Substitutions in a minibinder against a mycobacterial STAS domain

The target was a STAS domain-containing protein from Mycobacteriaceae.

Target sequence: MSAFEPPLPAGTQRVFRPDPTSFELREEHHRATLSACELPPTTVLVTIHGEIDATNSMALARYIEKRIGDARKLIVDLQTVEFFAASGFAALSNINVVCARRGVRWRLLAGPHVRRLLTICDPDRELPVAKASAKYSRTRPSDRKLLVGGYH

Starting minibinder, 94 residues: EEDEDEEEEEEEKFFSYFEILAGLFEFVFNNQKDEELLIRMLRKIIKILLNILRKAKGKIRAKISRKIRKLLRQLREKGYGDEFRDLFEEFEEA

The two are predicted to dock like this:
Amino acid sequence: MSAFEPPLPAGTQRVFRPDPTSFELREEHHRATLSACELPPTTVLVTIHGEIDATNSMALARYIEKRIGDARKLIVDLQTVEFFAASGFAALSNINVVCARRGVRWRLLAGPHVRRLLTICDPDRELPVAKASAKYSRTRPSDRKLLVGGYH
Amino acid sequence: EEDEDEEEEEEEKFFSYFEILAGLFEFVFNNQKDEELLIRMLRKIIKILLNILRKAKGKIRAKISRKIRKLLRQLREKGYGDEFRDLFEEFEEA
Repeated sequence: MSAFEPPLPAGTQRVFRPDPTSFELREEHHRATLSACELPPTTVLVTIHGEIDATNSMALARYIEKRIGDARKLIVDLQTVEFFAASGFAALSNINVVCARRGVRWRLLAGPHVRRLLTICDPDRELPVAKASAKYSRTRPSDRKLLVGGYH
Repeated sequence: EEDEDEEEEEEEKFFSYFEILAGLFEFVFNNQKDEELLIRMLRKIIKILLNILRKAKGKIRAKISRKIRKLLRQLREKGYGDEFRDLFEEFEEA
């Protein structure tokens, strides 16, 4: 891999959103944009925008599995997903098994659309949905500085 | 009249949930390549569908029962009769 990630300036806040300069990690699948950000030392954040349905749920599962790599923690951010079909739950269930097999701890940031579907498809709450957005206390991207630490 | 309105709302809710879960079944059945995960997920889906069937009433219950029978037939035709035998029996008791 020839990508270079410059160090963050002192006082710079981490951004959970995709870095536009990290195009090698960004994929478009039908009506969804998938992107990933590595948060040293061992965390991967995957962010999904748009719509997840039967046409792209397999791609979502494969993308996430690929981006886990050697990570020990995974965060999957679905908060901005505008539509989430039951096939998306199947994709997340696959990831839950992958994480269990590899010893990766993971969390799902669910917006209202995903939460409603999960009440139907995951009544036993097997997926590790985060309890509240404040649980992931992140510095706001626009507080003081650059939104992104990576270039390529 | 009031009883009819409540029955119609319950029927719409049960059928809506059923349609979502039946769609999930079809997606997993046609797209999951890992046989162990396929069986695990389809068993979970069938258990949820059977719970919906137990709570369904009237014409909606008959409709849901017929559709679950079709899904279970797909499992037999694929050769999964033994892996789902307990759920086939649960369905017949329902």

Every structure and binding outcome described here was computed, and none was measured experimentally.

Trial 1. Swapping in Leu24Ile was predicted to leave a far weaker binder than the starting design, which was retained. Leu24, in the binder's first helix, had rested against target Ala86, Phe89 and Ala90, whereas the variant could not be placed reliably on the target. Isoleucine is as hydrophobic as leucine but branches closer to the backbone, so this site probably depended on shape.

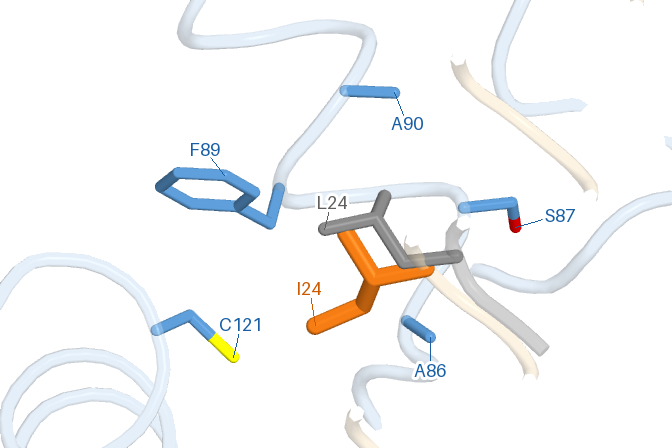
Leu24Ile beside target Ala86, Ser87, Phe89, Ala90 and Cys121, with the old side chain gray, the new one orange and target residues blue. These views use one predicted model apiece and draw its polar contacts as dashes; the text follows the consensus of the predictions, so the two can differ.

Trial 2. The Tyr17Phe and Leu21Phe variant was modelled as a weaker binder than the best design so far and was discarded. In the first helix, binder residue 17 still touched target Ile120, and residue 21 still touched Ile120 and Cys121. Binder Ile48, however, lost contact with target Pro123. The larger ring at position 21 may have nudged the partners apart, although neither substitution was tested alone.

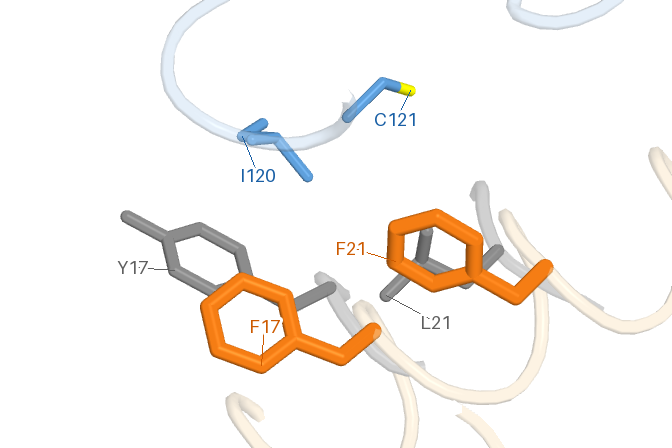
Tyr17Phe and Leu21Phe near target Ile120 and Cys121.

Trial 3. With Phe27Asp and Asp34Leu, the predicted affinity came out far behind, and both were dropped. Binder Phe27, in the first helix, had covered target Ala54, Ser57, Met58, Ser87 and Ala90, while Asp34, in the following loop, had formed a salt bridge with target Arg101. No dependable bound arrangement emerged. Putting a charge on a largely nonpolar patch and removing the partner of an arginine could each have contributed.

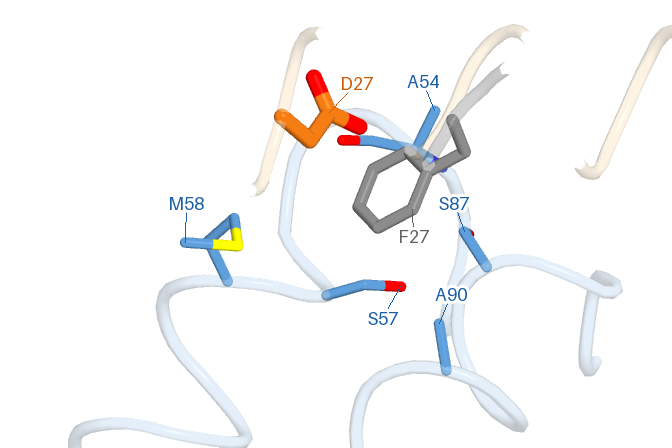
Phe27Asp laid onto the earlier design's pose, with target Ala54, Ser57, Met58, Ser87 and Ala90.

Trial 4. Leu21Ala with Leu37Met was expected to fall far behind the best design so far and was not kept. Binder Leu21 had lain against target Ile120 and Cys121, and Leu37, in the second helix, against target Val97. The variant's position on the target was uncertain. Alanine plausibly left a gap, and flexible methionine may have fitted less snugly, but their effects could not be separated.

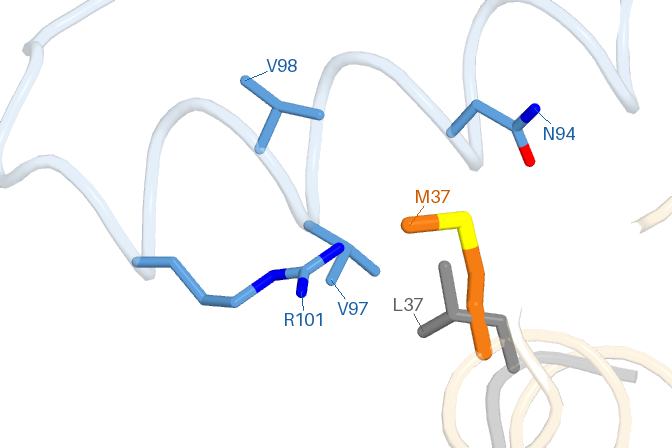
Leu37Met near target Asn94, Val97, Val98 and Arg101.

Trial 5. Owing to Tyr17Asp, the modelled complex strengthened, and this variant became the best design so far. Binder residue 17 touched target Ile120 both before and after, so the contacts did not explain the gain. The aromatic ring was evidently dispensable, perhaps because this position lay at the edge of the interface, where a charge could remain hydrated.

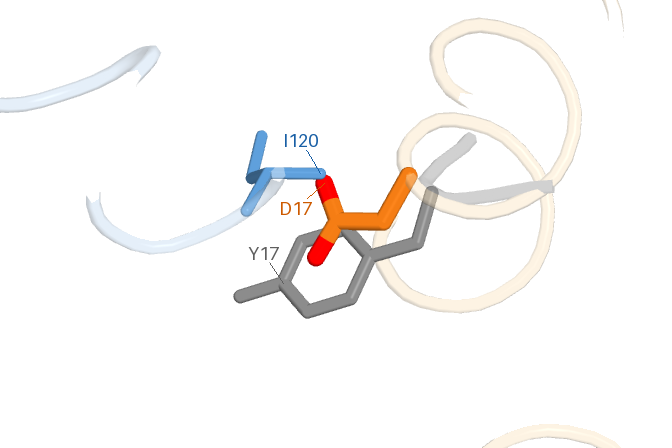
Tyr17Asp beside target Ile120.

Trial 6. Leu24His with Lys44Gln was predicted to disfavor complex formation strongly, and the pair was rejected. Binder Leu24 had by now been nestled against target Ala86, Phe89 and Cys121, while Lys44, in the second helix, had paired with target Glu126. The variant yielded no trustworthy complex. A polar ring would be expected to suit the hydrophobic site poorly, and neutral glutamine cannot form a salt bridge, so either could have been responsible.

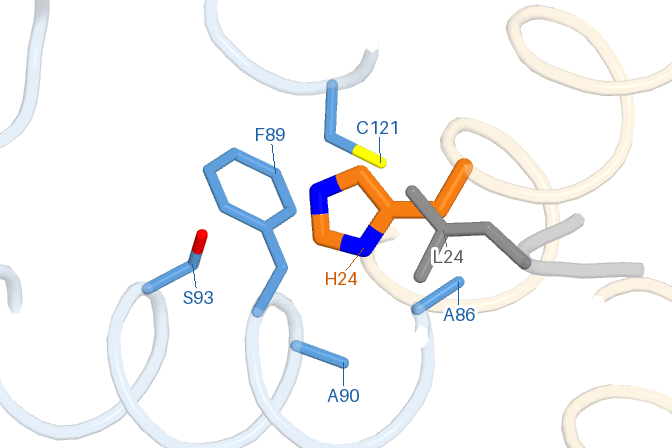
Leu24His among target Ala86, Phe89, Ala90, Ser93 and Cys121.

Trial 7. Introducing Asp34Tyr gave a binder predicted to be weaker, so the aspartate stayed. At this stage neither side chain at this binder loop position held a steady target contact, and binder Leu37 even gained one with target Asn94. The contacts therefore offered no clear explanation. Loss of a longer-range attraction to target Arg101, the aspartate's partner in the starting design, was one possibility.

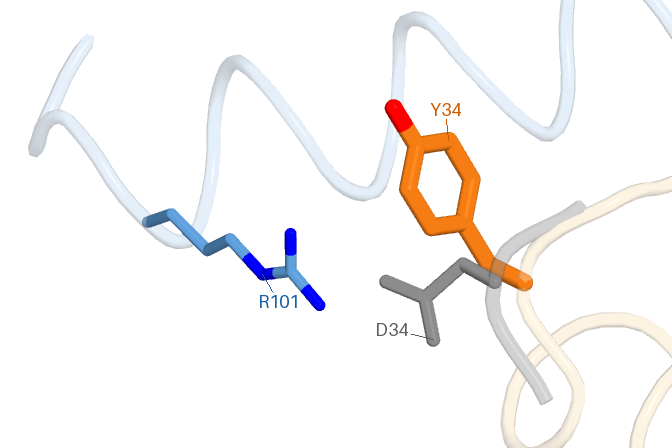
Asp34Tyr near target Arg101.

Trial 8. The variant carrying Phe27Tyr and Gln32Arg was computed to bind far more weakly than the best design so far and was set aside. Binder Tyr27 kept the contacts with target Ala54, Ser87 and Ala90 but lost Met58. In the binder's loop, Gln32 had hydrogen-bonded to target Asn94, whereas arginine bonded to the backbone of target Ala90. The added hydroxyl may have disturbed the ring's seating, or the new bond may have been a poor replacement.

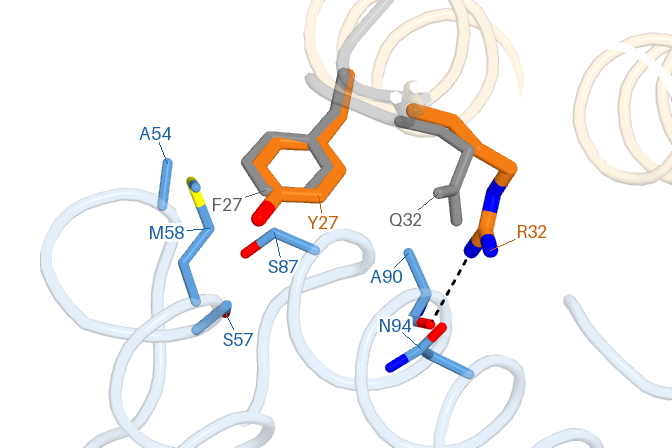
Phe27Tyr and Gln32Arg with target Ala54, Ser57, Met58, Ser87, Ala90 and Asn94.

Trial 9. For Leu21Ile with Leu37Arg, the computed affinity fell well below that of the best design so far, which stood. Binder Ile21 still met target Ile120 and Cys121, and Arg37 still met target Val97, but binder Met41 lost contact with target Ser93. A long, charged side chain against valine, or altered branching at position 21, may have loosened the neighboring packing.

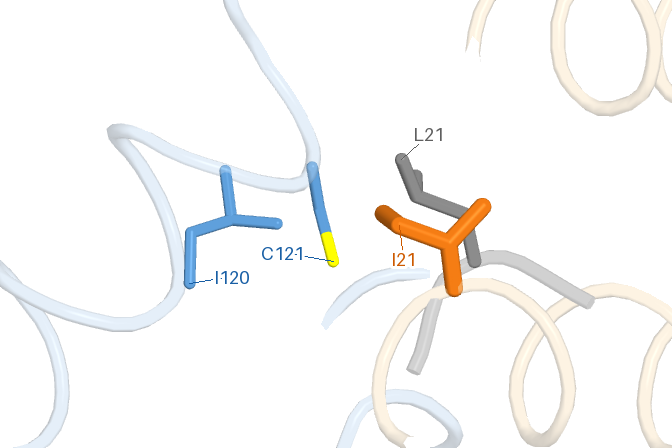
Leu21Ile beside target Ile120 and Cys121.

Trial 10. If tested, Ile20Lys with Leu37Asn would be expected to come out far behind, and neither was carried forward. Lysine at binder position 20, in the first helix, preserved the contact with target Ile120. Asparagine at position 37 only grazed target Asn94 and Val97, where leucine had sat firmly on Val97. Thinner nonpolar coverage was a plausible cause, though the new charge may also have mattered.

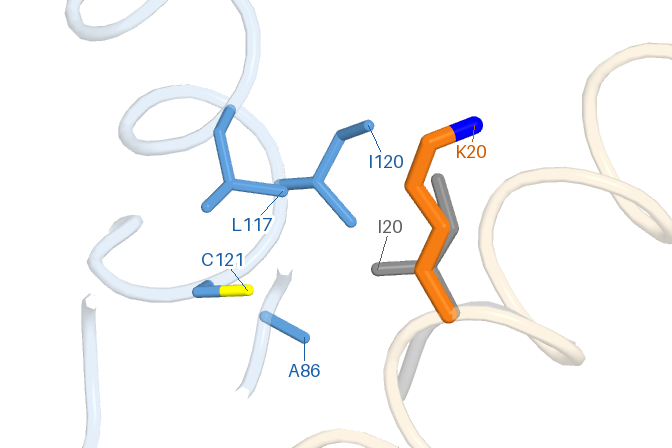
Ile20Lys near target Ala86, Leu117, Ile120 and Cys121.

Trial 11. With Glu11Gln and Gly23Glu, the predicted complex strengthened greatly, and both entered the best design so far. Both lay in the binder's first helix. Residue 11 had no steady target contact in either form, nor did Gly23, but Glu23 reached target Ala86. Glutamate probably added packing through its methylene groups and may have steadied the helix, which glycine tends to destabilize. Its share of the gain was not isolated.

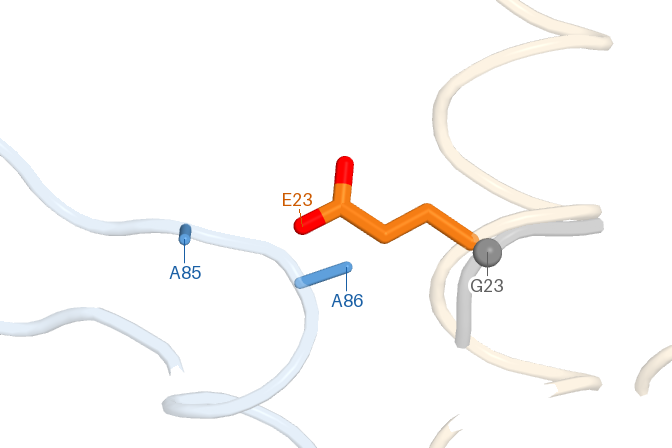
Gly23Glu beside target Ala85 and Ala86.

Trial 12. Ile20Tyr with Lys44His was computed to disfavor complex formation heavily and was abandoned. Binder Ile20 had touched only target Ile120. Tyrosine also reached target Ala85, Ala86, Leu117 and Cys121 and hydrogen-bonded to the backbone of Phe84 and Ala86. Binder His44 gave up the salt bridge with target Glu126 for contact with Phe89 and a bond to the Cys121 backbone.

Nearby, binder Met41 shifted from target Ala90 to Phe89, and binder Ile48 gained target Cys121 as binder Leu24 lost it. The additional contacts apparently failed to compensate for the rearranged core and the missing ion pair.

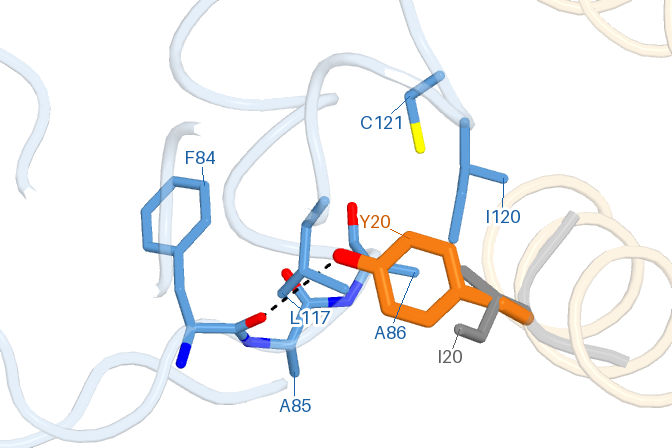
Ile20Tyr among target Phe84, Ala85, Ala86, Leu117, Ile120 and Cys121.

Trial 13. Swapping in Glu4Pro and Ile20Thr was predicted to leave a roughly equal binder, and the best design so far was unchanged. Binder residue 4, near the start of the first helix, had no steady target contact either way. Thr20 maintained the contact with target Ile120, possibly because threonine shares the branching of isoleucine and retains a methyl group.

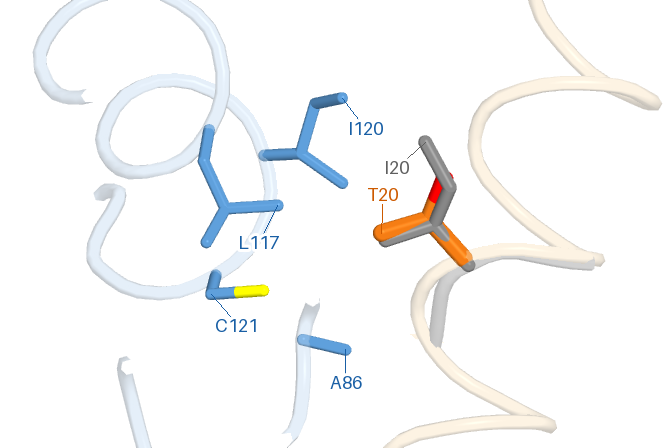
Ile20Thr near target Ala86, Leu117, Ile120 and Cys121.

Trial 14. The Ile48Leu and Glu92Gly variant was modelled as a stronger binder and became the best design so far. Binder residue 48, in the second helix, lay against target Pro123 before and after, while residue 92, in the fourth helix, made no steady target contact. Leucine may have fitted the proline or the helix better, but the unchanged contacts did not show which substitution helped.

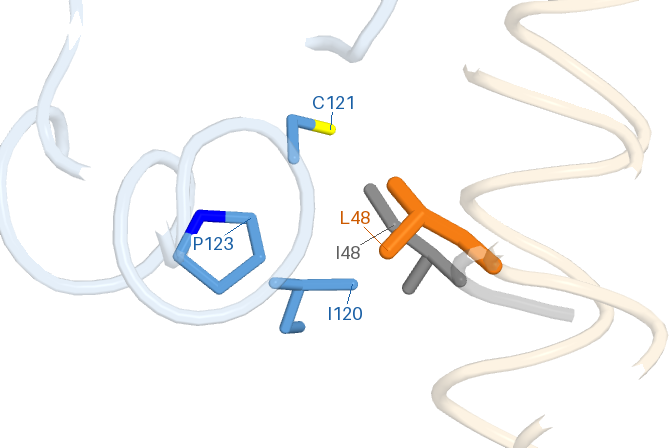
Ile48Leu near target Ile120, Cys121 and Pro123.

Trial 15. The predicted affinity of Ile20Thr with Asp34Tyr came out far behind that of the best design so far, and the pair was discarded. Binder Ile20 had touched target Ile120, and binder Asp34 had again been paired with target Arg101. No convincing bound model was obtained. Since Asp34Tyr alone had been unfavorable, the missing salt bridge was a likely contributor. Threonine, though tolerated earlier, may have added to the loss in this different background.

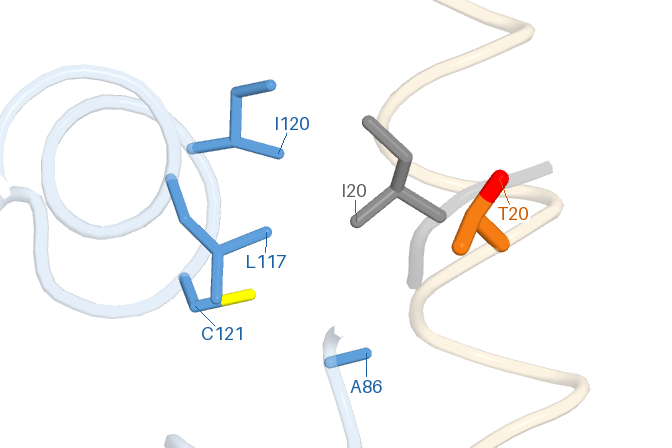
Ile20Thr laid onto the earlier design's pose, with target Ala86, Leu117, Ile120 and Cys121.

The best design overall came from trial 14 and carried Glu11Gln, Tyr17Asp, Gly23Glu, Ile48Leu and Glu92Gly. It was predicted to bind far better than the starting design, with a confidently modelled interface.

Final sequence: EEDEDEEEEEQEKFFSDFEILAELFEFVFNNQKDEELLIRMLRKIIKLLLNILRKAKGKIRAKISRKIRKLLRQLREKGYGDEFRDLFEEFGEA

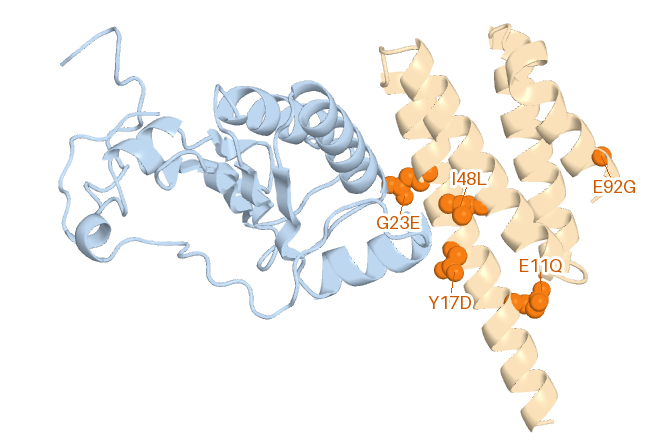
The whole final complex, with the target pale blue, the binder pale orange and side chains that differ from the start as orange spheres.

The predictions favored a well-fitted hydrophobic core. In the first helix, binder Leu21 lay on target Ile120 and Cys121, Leu24 on Ala86, Phe89, Ala90 and Cys121, and Phe27 on Ala54, Met58, Ser87 and Ala90. In the second, binder Leu37 covered target Asn94 and Val97, Met41 covered Ala90 and Ser93, and Leu48 covered Pro123.

Around this core, the favored designs kept polar partners: binder Gln32 for target Asn94, Asp34 for Arg101 and Lys44 for Glu126. They also carried aspartate at binder position 17, glutamate in place of glycine at 23, and isoleucine at 20, where threonine was tolerated once.

The clearest substitutions to avoid were Leu24Ile and Asp34Tyr, each predicted to weaken binding on its own. Other replacements at binder positions 21, 24, 27, 32, 37 and 44, and lysine or tyrosine at 20, appeared only in unfavorable pairs, so the evidence against each was less direct. Overall, the predictions favored preserving the core's shape and the flanking salt bridges over adding bulk or charge within the core.